Side-chain replacements in a minibinder against a Vibrio HPr protein

An arginine stands out at the binding site of this target, an HPr family phosphocarrier protein from Vibrio. With a nearby lysine, it forms a positively charged rim beside a largely nonpolar helical surface. The binding effects described here, like the structures, are computed predictions, and none has been measured.

The target sequence is: MMHEFQVTFLVNDVNARAHVAQPLSRVARKFKSTLHIINITRNRSAELTKSLAVLQVGLQEGDLCQITAIGIDAELACFVIKDMLSAHYTVVGSKINYEFSSLLAERL

The starting minibinder, 88 residues long, is: EKMTFEEFEDKIVDIYVEFSKLVFKAKKETGDIEEASEIIEKIREKSAQEAKEVLEQFLEDEAESGSSSEIEEALEFYKFILSLLFNN

A model of the two together, with the target as the first chain:
């Protein structure tokens, strides 16, 4: 069964830097899920595993962005990515439900 | 034998991902991380020590080769990942 999870975040770190893209891309490669980053503010998107494409999304202060994960390990991938984003950006919304399995429970 | 910068980054990321998997498992099993906090703290300290050892190996390899071109990048990457290990 494929799962879809999302993390929405605001790029508003006081020390806002584009240097997060390389670590995010490296971490994304560790999961089987398909991962995308969407800059909602600028209407751009990229595969998270492609660091150059992620840089072209334009992570500027004030942008609203979203990461989506689709796959067998999407819940875990979003947990890890949410943790990464929370260290340096403000996470403003997450579709990772309580206990990280509530979506699966609803489908049963 | 000498660790490349790409190998350094991959090893550091592996440490963080493995730590995060264990935290995920602990939170899922308890529904509340208070009981798991002692376990998570031990894993966090072990992960931090492992990351430090990887950095030290990279720095030794750079020193042996007479290179300093990637030391600043390695320190920045290490600090970023370390901050994730101790997030909050």
């Amino acid at each position: 069964m494929m799962h879809e999870f999302q993390v929405t975040f605001l790029v508003n770190d006081v020390n806002a830097r584009a240097h997060v893209a390389q670590p995010l891309s490296r971490v994304a490669r560790k999961f089987k899920s398909t991962l995308h980053i969407i800059n909602i503010t600028r209407n751009r998107s990229a595969e998270l595993t492609k660091s150059l494409a992620v840089l072209q999304v334009g992570l500027q202060e004030g942008d609203l962005c979203q990461i989506t994960a689709i796959g067998i390990d999407a819940e875990l991938a979003c947990f890890v990515i949410k943790d990464m984003l929370s260290a340096h950006y403000t996470v403003v919304g997450s579709k990772i439900n309580y206990e990280f399995s509530s979506l699966l429970a609803e489908r049963l | 034998e000498k660790m490349t910068f790409e190998e350094f980054e991959d090893k550091i990321v592996d440490i963080y991902v493995e730590f995060s998997k264990l935290v995920f498992k602990a939170k899922k099993e308890t529904g509340d991380i208070e009981e798991a906090s002692e376990i998570i703290e031990k894993i966090r300290e072990k992960s931090a020590q492992e990351a430090k050892e990887v950095l030290e190996q990279f720095l030794e390899d750079e020193a042996e080769s007479g290179s300093s071109s990637e030391i600043e990048e390695a320190l920045e990457f290490y600090k970023f990942i370390l901050s994730l290990l101790f997030n909050n």

The binder's first helix runs across the site. Its Glu6 and Glu9 form salt bridges with the arginine, target Arg26, while its Asp10 and Asp14 pair with target Lys30. Binder Tyr16 lies against target Val27, Val80 and Met84 and hydrogen bonds to target Asp83, and binder Phe24 covers target Glu75, Leu76 and Phe79. From the third helix, binder Phe80 meets target Val20, Pro23, Met84 and His88. Each step modifies the best design so far, called the reference, and is compared with it. Replacements are carried forward only when they improve on it.

Step 1, E9L/E62N/S68P/N87A, leaves predicted binding about the same. Binder Leu9 still lies along target Arg26 but cannot form the salt bridge, while the binder's new Ala87 rests against the target's Ala87. The other replacements make no lasting contact. Small gains and losses may cancel, and the starting design remains the reference.

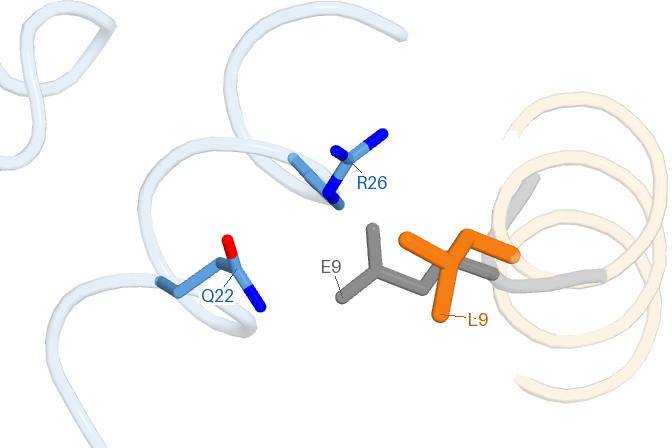
E9L is shown near target Gln22 and Arg26, with the old side chain gray, the new one orange and target residues blue. Here and below, any dashes link polar atoms that lie close in one sampled model; a bond that most other predictions lack is treated as absent in the text.

Step 2, E9W/Y16T/G31K, comes out far behind in the prediction. No reliable bound arrangement emerges. Threonine is probably too short to supply the nonpolar contacts and hydrogen bond of binder Tyr16, although the bulky tryptophan replacing Glu9 may contribute.

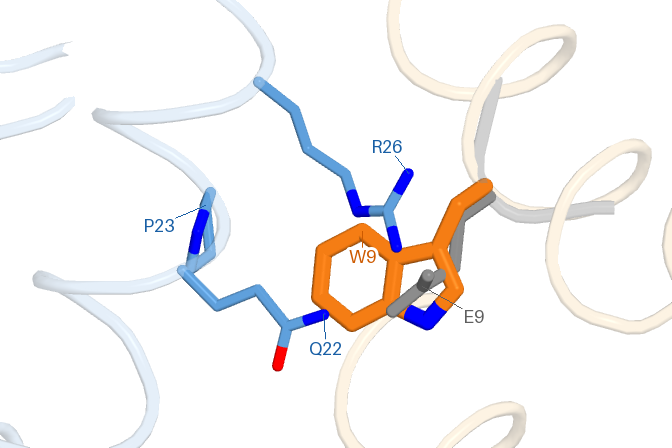
E9W is shown with target Gln22, Pro23 and Arg26.

With E6F/E9Q/K21M in step 3, predicted binding is weaker. Binder Phe6 and Gln9 both touch target Arg26, and the glutamine hydrogen bonds to it, but neither offers a negative charge. Binder Met21 keeps the lysine's contact with target Leu76. Removing both glutamates may cost more than removing Glu9 did in step 1.

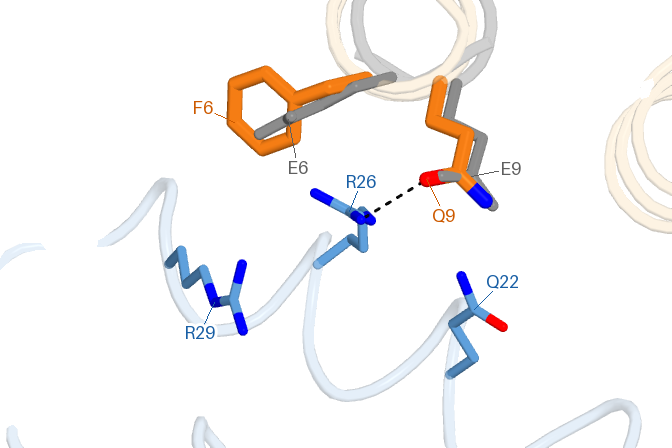
E9Q and E6F are shown with target Gln22, Arg26 and Arg29.

Step 4, Y16I/V17L/L84E, is predicted to diminish binding greatly. The binder sits differently: its Ile16 has no stable contact, its Leu17 meets target Lys30 and Phe31, and its Glu84 lies against target Tyr89, whereas the leucine touched target Met84. Losing an aromatic ring while bringing a charge to the nonpolar surface plausibly drives the shift.

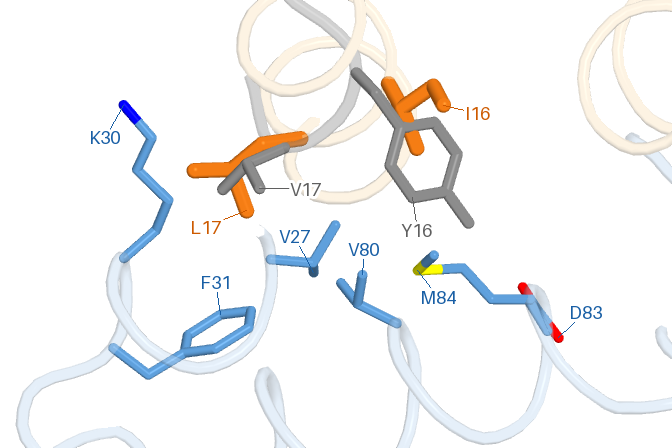
V17L and Y16I are shown with target Val27, Lys30, Phe31, Val80, Asp83 and Met84.

In step 5, Y16F/S20I/K21Y, predicted affinity decreases sharply. The binder cannot be placed with confidence. Phenylalanine lacks the hydroxyl that bonds to target Asp83, and the bulkier binder residues at 20 and 21 may crowd target Val80 and Leu76, but these effects cannot be separated.

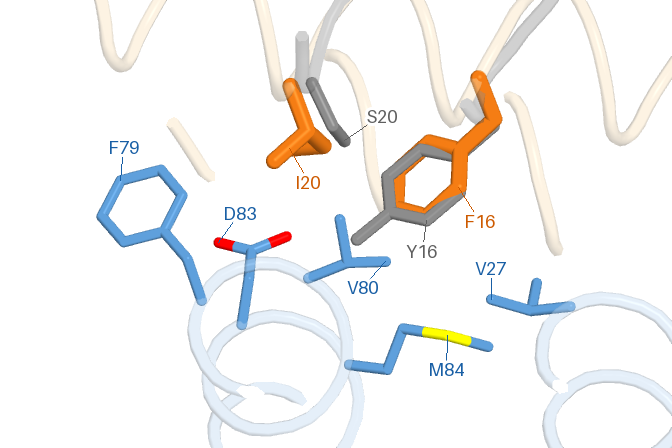
Y16F and S20I are shown with target Val27, Phe79, Val80, Asp83 and Met84.

Step 6 introduces E9G/F24K/E76R, and predicted binding is much weaker. The complex is again poorly defined. Lysine is probably a poor substitute for the ring that covers target Leu76 and Phe79, while glycine removes a salt bridge to target Arg26 and may loosen the binder's first helix.

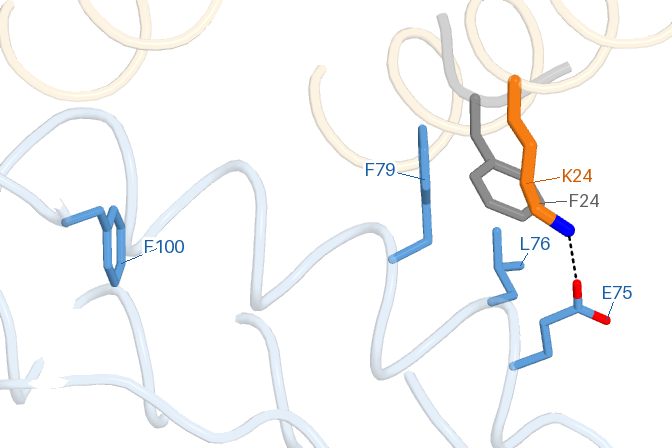
F24K is shown with target Glu75, Leu76, Phe79 and Phe100.

Step 7, E9W/S20R/F24Y, comes out behind in the prediction. Binder Arg20 gains a salt bridge to target Asp83, and binder Tyr24 keeps the ring contacts while hydrogen bonding to target Glu75. Binder Trp9 spreads over target Gln22, Pro23 and Arg26 at the expense of a salt bridge. Elsewhere, binder Lys27 leaves target Phe79 and binder Phe80 leaves target Val20, so the additions may disturb the overall fit.

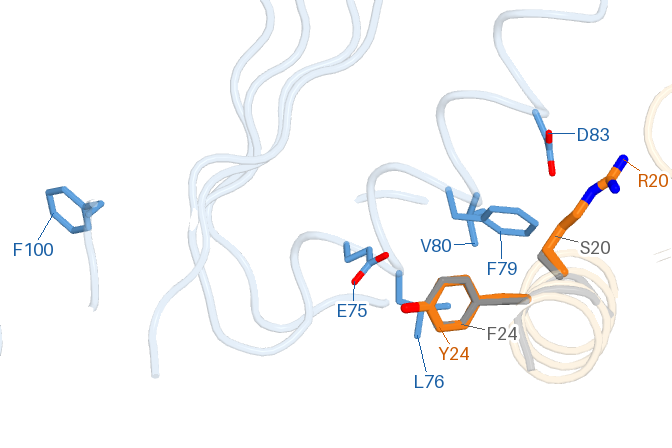
F24Y and S20R are shown with target Glu75, Leu76, Phe79, Val80 and Asp83.

For F24E/F80Y/L84Q in step 8, predicted affinity decreases greatly. There is no dependable model of the complex. All three replacements make nonpolar contact residues more polar, which probably suits neither target Leu76 and Phe79 nor the surface around target Met84.

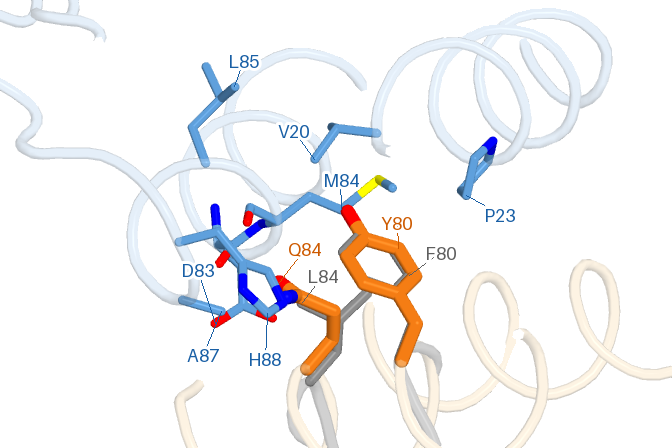
F80Y and L84Q are laid onto the earlier design's pose, near target Val20, Pro23, Asp83, Met84 and His88.

Step 9, D10A/F77Y/F80Y/N87R, is predicted to diminish binding substantially. Binder Tyr80 keeps target Pro23 and His88 but loses target Val20 and Met84, suggesting that its hydroxyl fits poorly there. Binder Tyr77 still touches target Pro23, while binder Ala10 gives up the salt bridge to target Lys30. A new bridge from binder Arg87 to target Asp83 evidently does not compensate.

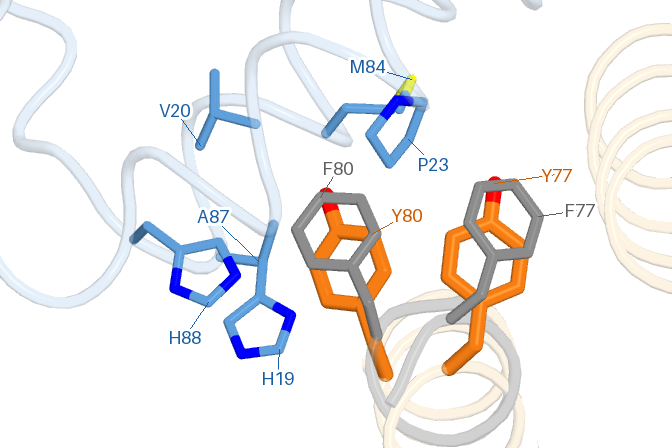
F80Y and F77Y are shown with target His19, Val20, Pro23, Met84 and His88.

Step 10, Y16F/E76K/F80W/L84F, falls far behind in the prediction. Binder Phe16 preserves the nonpolar contacts but not the hydrogen bond to target Asp83. Binder Trp80 loses target Val20, binder Phe84 moves from target Met84 to Asp83, and binder Lys76 reaches target His19. Both the missing hydroxyl and the larger side chains may be responsible.

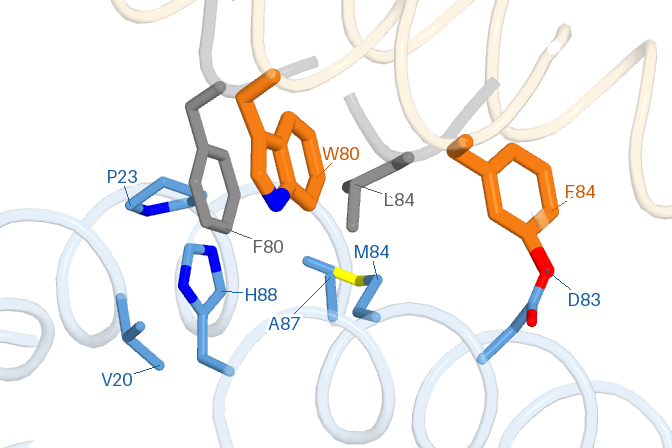
F80W and L84F are shown with target Val20, Pro23, Asp83, Met84 and His88.

With V13I/S20N/L84S in step 11, predicted binding is stronger. Binder Ile13 touches target Arg26, Val27 and Lys30 as valine did, and its extra carbon may fill the space better. Binder Asn20 keeps the serine's contact with target Val80 and extends to target Phe79. Both it and binder Ser84 hydrogen bond to target Asp83, whose carboxylate suits such neutral donors. No single replacement can be credited, and all three enter the new reference.

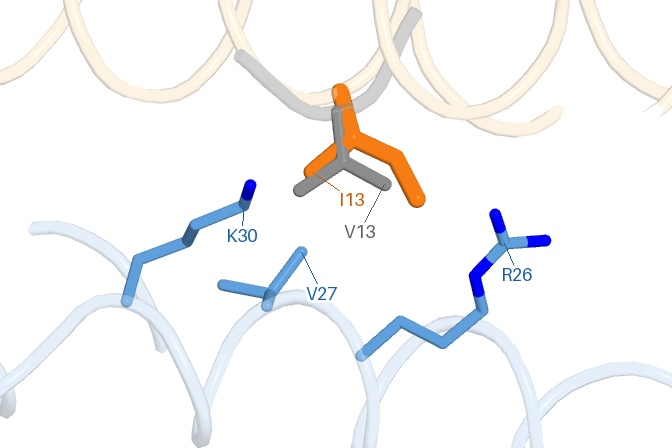
V13I is shown with target Arg26, Val27 and Lys30.

In step 12, E6K/I13Q/K21M, predicted affinity decreases steeply. No convincing bound position is found. Glutamine puts a polar amide where isoleucine lay against target Val27, and lysine brings a positive charge near target Arg26; either could be unfavorable.

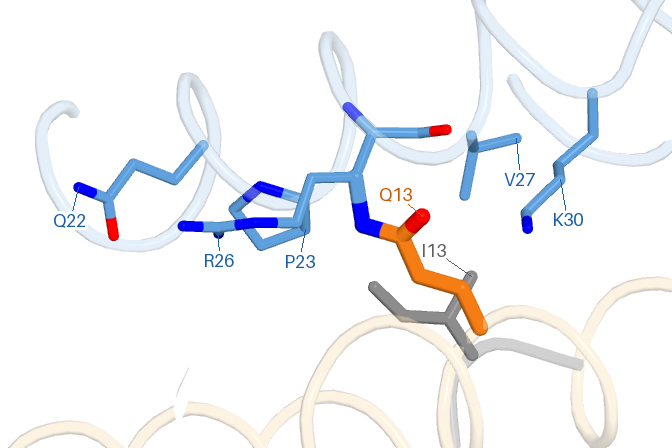
I13Q is shown with target Gln22, Pro23, Arg26, Val27 and Lys30.

Step 13 makes D14L/Y16R/K21F/F77L, and predicted binding is far weaker. The new contacts are too uncertain to describe. Arginine at binder position 16 would place a charge against target Val80 and Met84, and leucine at 14 cannot keep the salt bridge to target Lys30. Both are plausible causes.

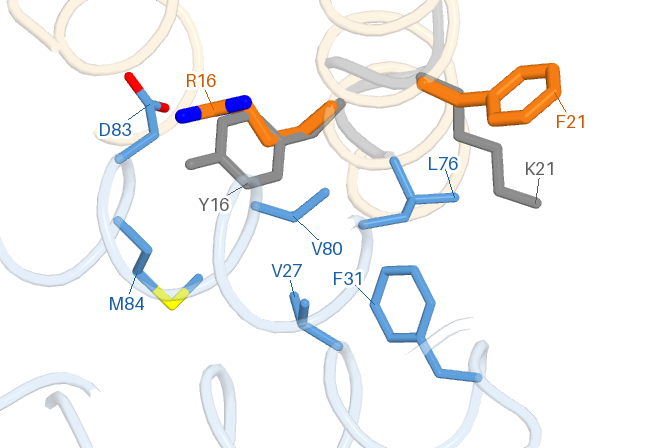
Y16R and K21F are laid onto the earlier design's pose, near target Val27, Phe31, Leu76, Val80, Asp83 and Met84.

Step 14, K27L/I71L/K79E, comes out roughly level in the prediction. Binder Leu27 reaches target Phe79, which the reference's lysine does not consistently touch, and the third-helix replacements stay clear of the target. This peripheral nonpolar contact appears to add little, and the reference is unchanged.

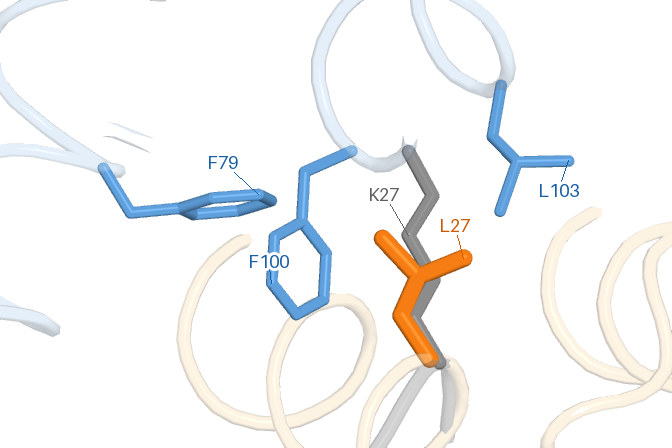
K27L is shown with target Phe79, Phe100 and Leu103, with the old binder laid onto the new pose.

Step 15, Y16L/F24D/K28R, is predicted to diminish binding severely. The binder has no well-defined placement. Its aromatic rings at 16 and 24 are gone, along with the tyrosine's hydrogen bonds, and the new aspartate may be repelled by target Glu75. Arginine preserves the charge with which binder Lys28 pairs with that glutamate, making it a less likely cause.

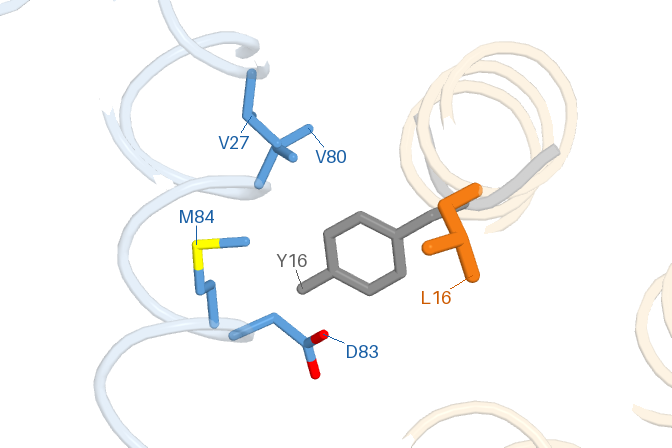
Y16L is laid onto the earlier design's pose, near target Val27, Val80, Asp83 and Met84.

After E9Y/D10Q/F80H/S83Y in step 16, predicted binding is much weaker. Binder His80 hydrogen bonds to target His88 but loses the phenylalanine's contacts with target His19, Val20 and Pro23. Binder Tyr9 and Gln10 give up salt bridges to target Arg26. These losses probably outweigh the contact that binder Tyr83 makes with target Ala87.

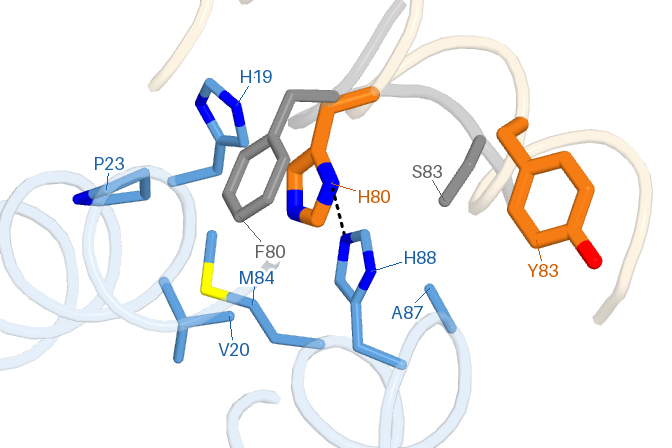
F80H and S83Y are shown with target His19, Val20, Pro23, Ala87 and His88.

In step 17, E6D/K21R/E38K/K79N, predicted affinity increases. Binder Asp6 forms a salt bridge with target Arg26, which the reference's glutamate only grazes. Binder Arg21 lies against target Leu76 as lysine did, and binder Lys27 regains target Phe79. Binder positions 38 and 79 make no lasting contact. The restored charge pair is a reasonable but unisolated explanation, and this design becomes the reference.

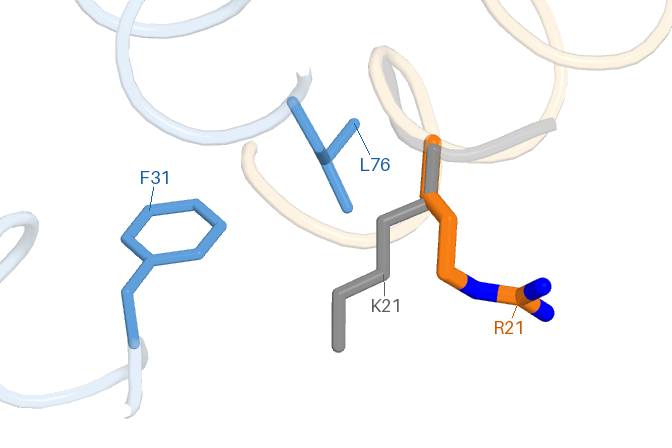
K21R is shown with target Phe31 and Leu76.

Step 18, F5L/F86Y/N87S, is predicted to boost binding. Binder Ser87 settles against target Ala87, while binder Leu5 and Tyr86 remain off the interface. Binder Ile13 gains contact with target Pro23 as binder Ile81 loses it, and binder Ser84 no longer bonds to target Asp83. These mixed changes do not clearly explain the gain. All three replacements are kept.

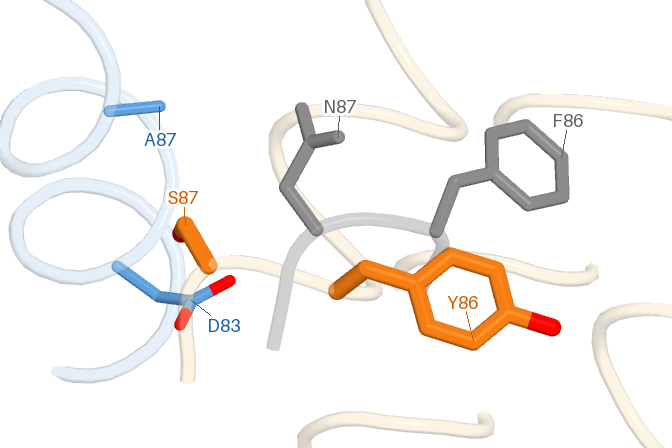
N87S and F86Y are shown with target Asp83 and Ala87, with the old binder laid onto the new pose.

The best design overall is that of step 18, which carries F5L/E6D/V13I/S20N/K21R/E38K/K79N/L84S/F86Y/N87S. It comes out far ahead of the starting design in the prediction, and its interface is modelled with confidence.

Its sequence is: EKMTLDEFEDKIIDIYVEFNRLVFKAKKETGDIEEASKIIEKIREKSAQEAKEVLEQFLEDEAESGSSSEIEEALEFYNFILSSLYSN

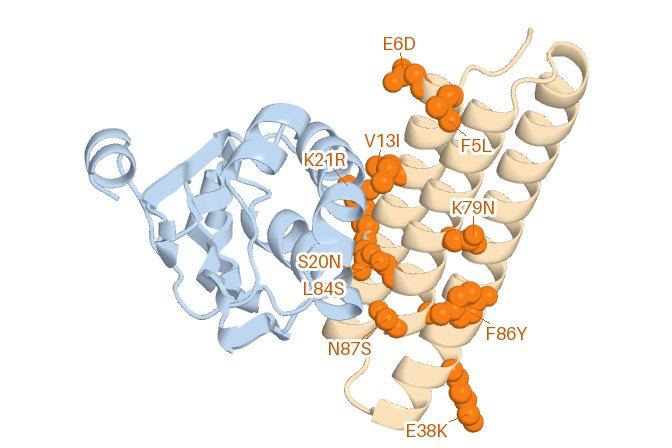
The whole final complex is shown with the target pale blue, the binder pale orange and side chains that differ from the start as orange spheres.

Against this target, the predictions favor a binder with three aromatic anchors. Its Tyr16 covers target Val80 and Met84 while hydrogen bonding to target Asp83 and the Met84 backbone, its Phe24 lies over target Leu76 and Phe79, and its Phe80 fits among target Val20, Pro23 and His88. Every variant that alters one of these falls behind, although always with other replacements present. Around them, the favored design has aliphatic side chains at binder positions 13 and 17, a compact hydrogen bond donor at 20 facing target Asp83, a long side chain at 21 against target Leu76, and a small one at 87. Acidic residues at binder positions 6, 9, 10 and 14 complement target Arg26 and Lys30, though Glu9 can be replaced without evident cost in at least one setting.

The predictions disfavor charged or short side chains at binder positions 16 and 24, larger or more polar rings at 80, and removal of several acids facing the basic rim. Extra salt bridges or hydrogen bonds bring no predicted gain in the variants that also loosen the nonpolar fit of these anchors.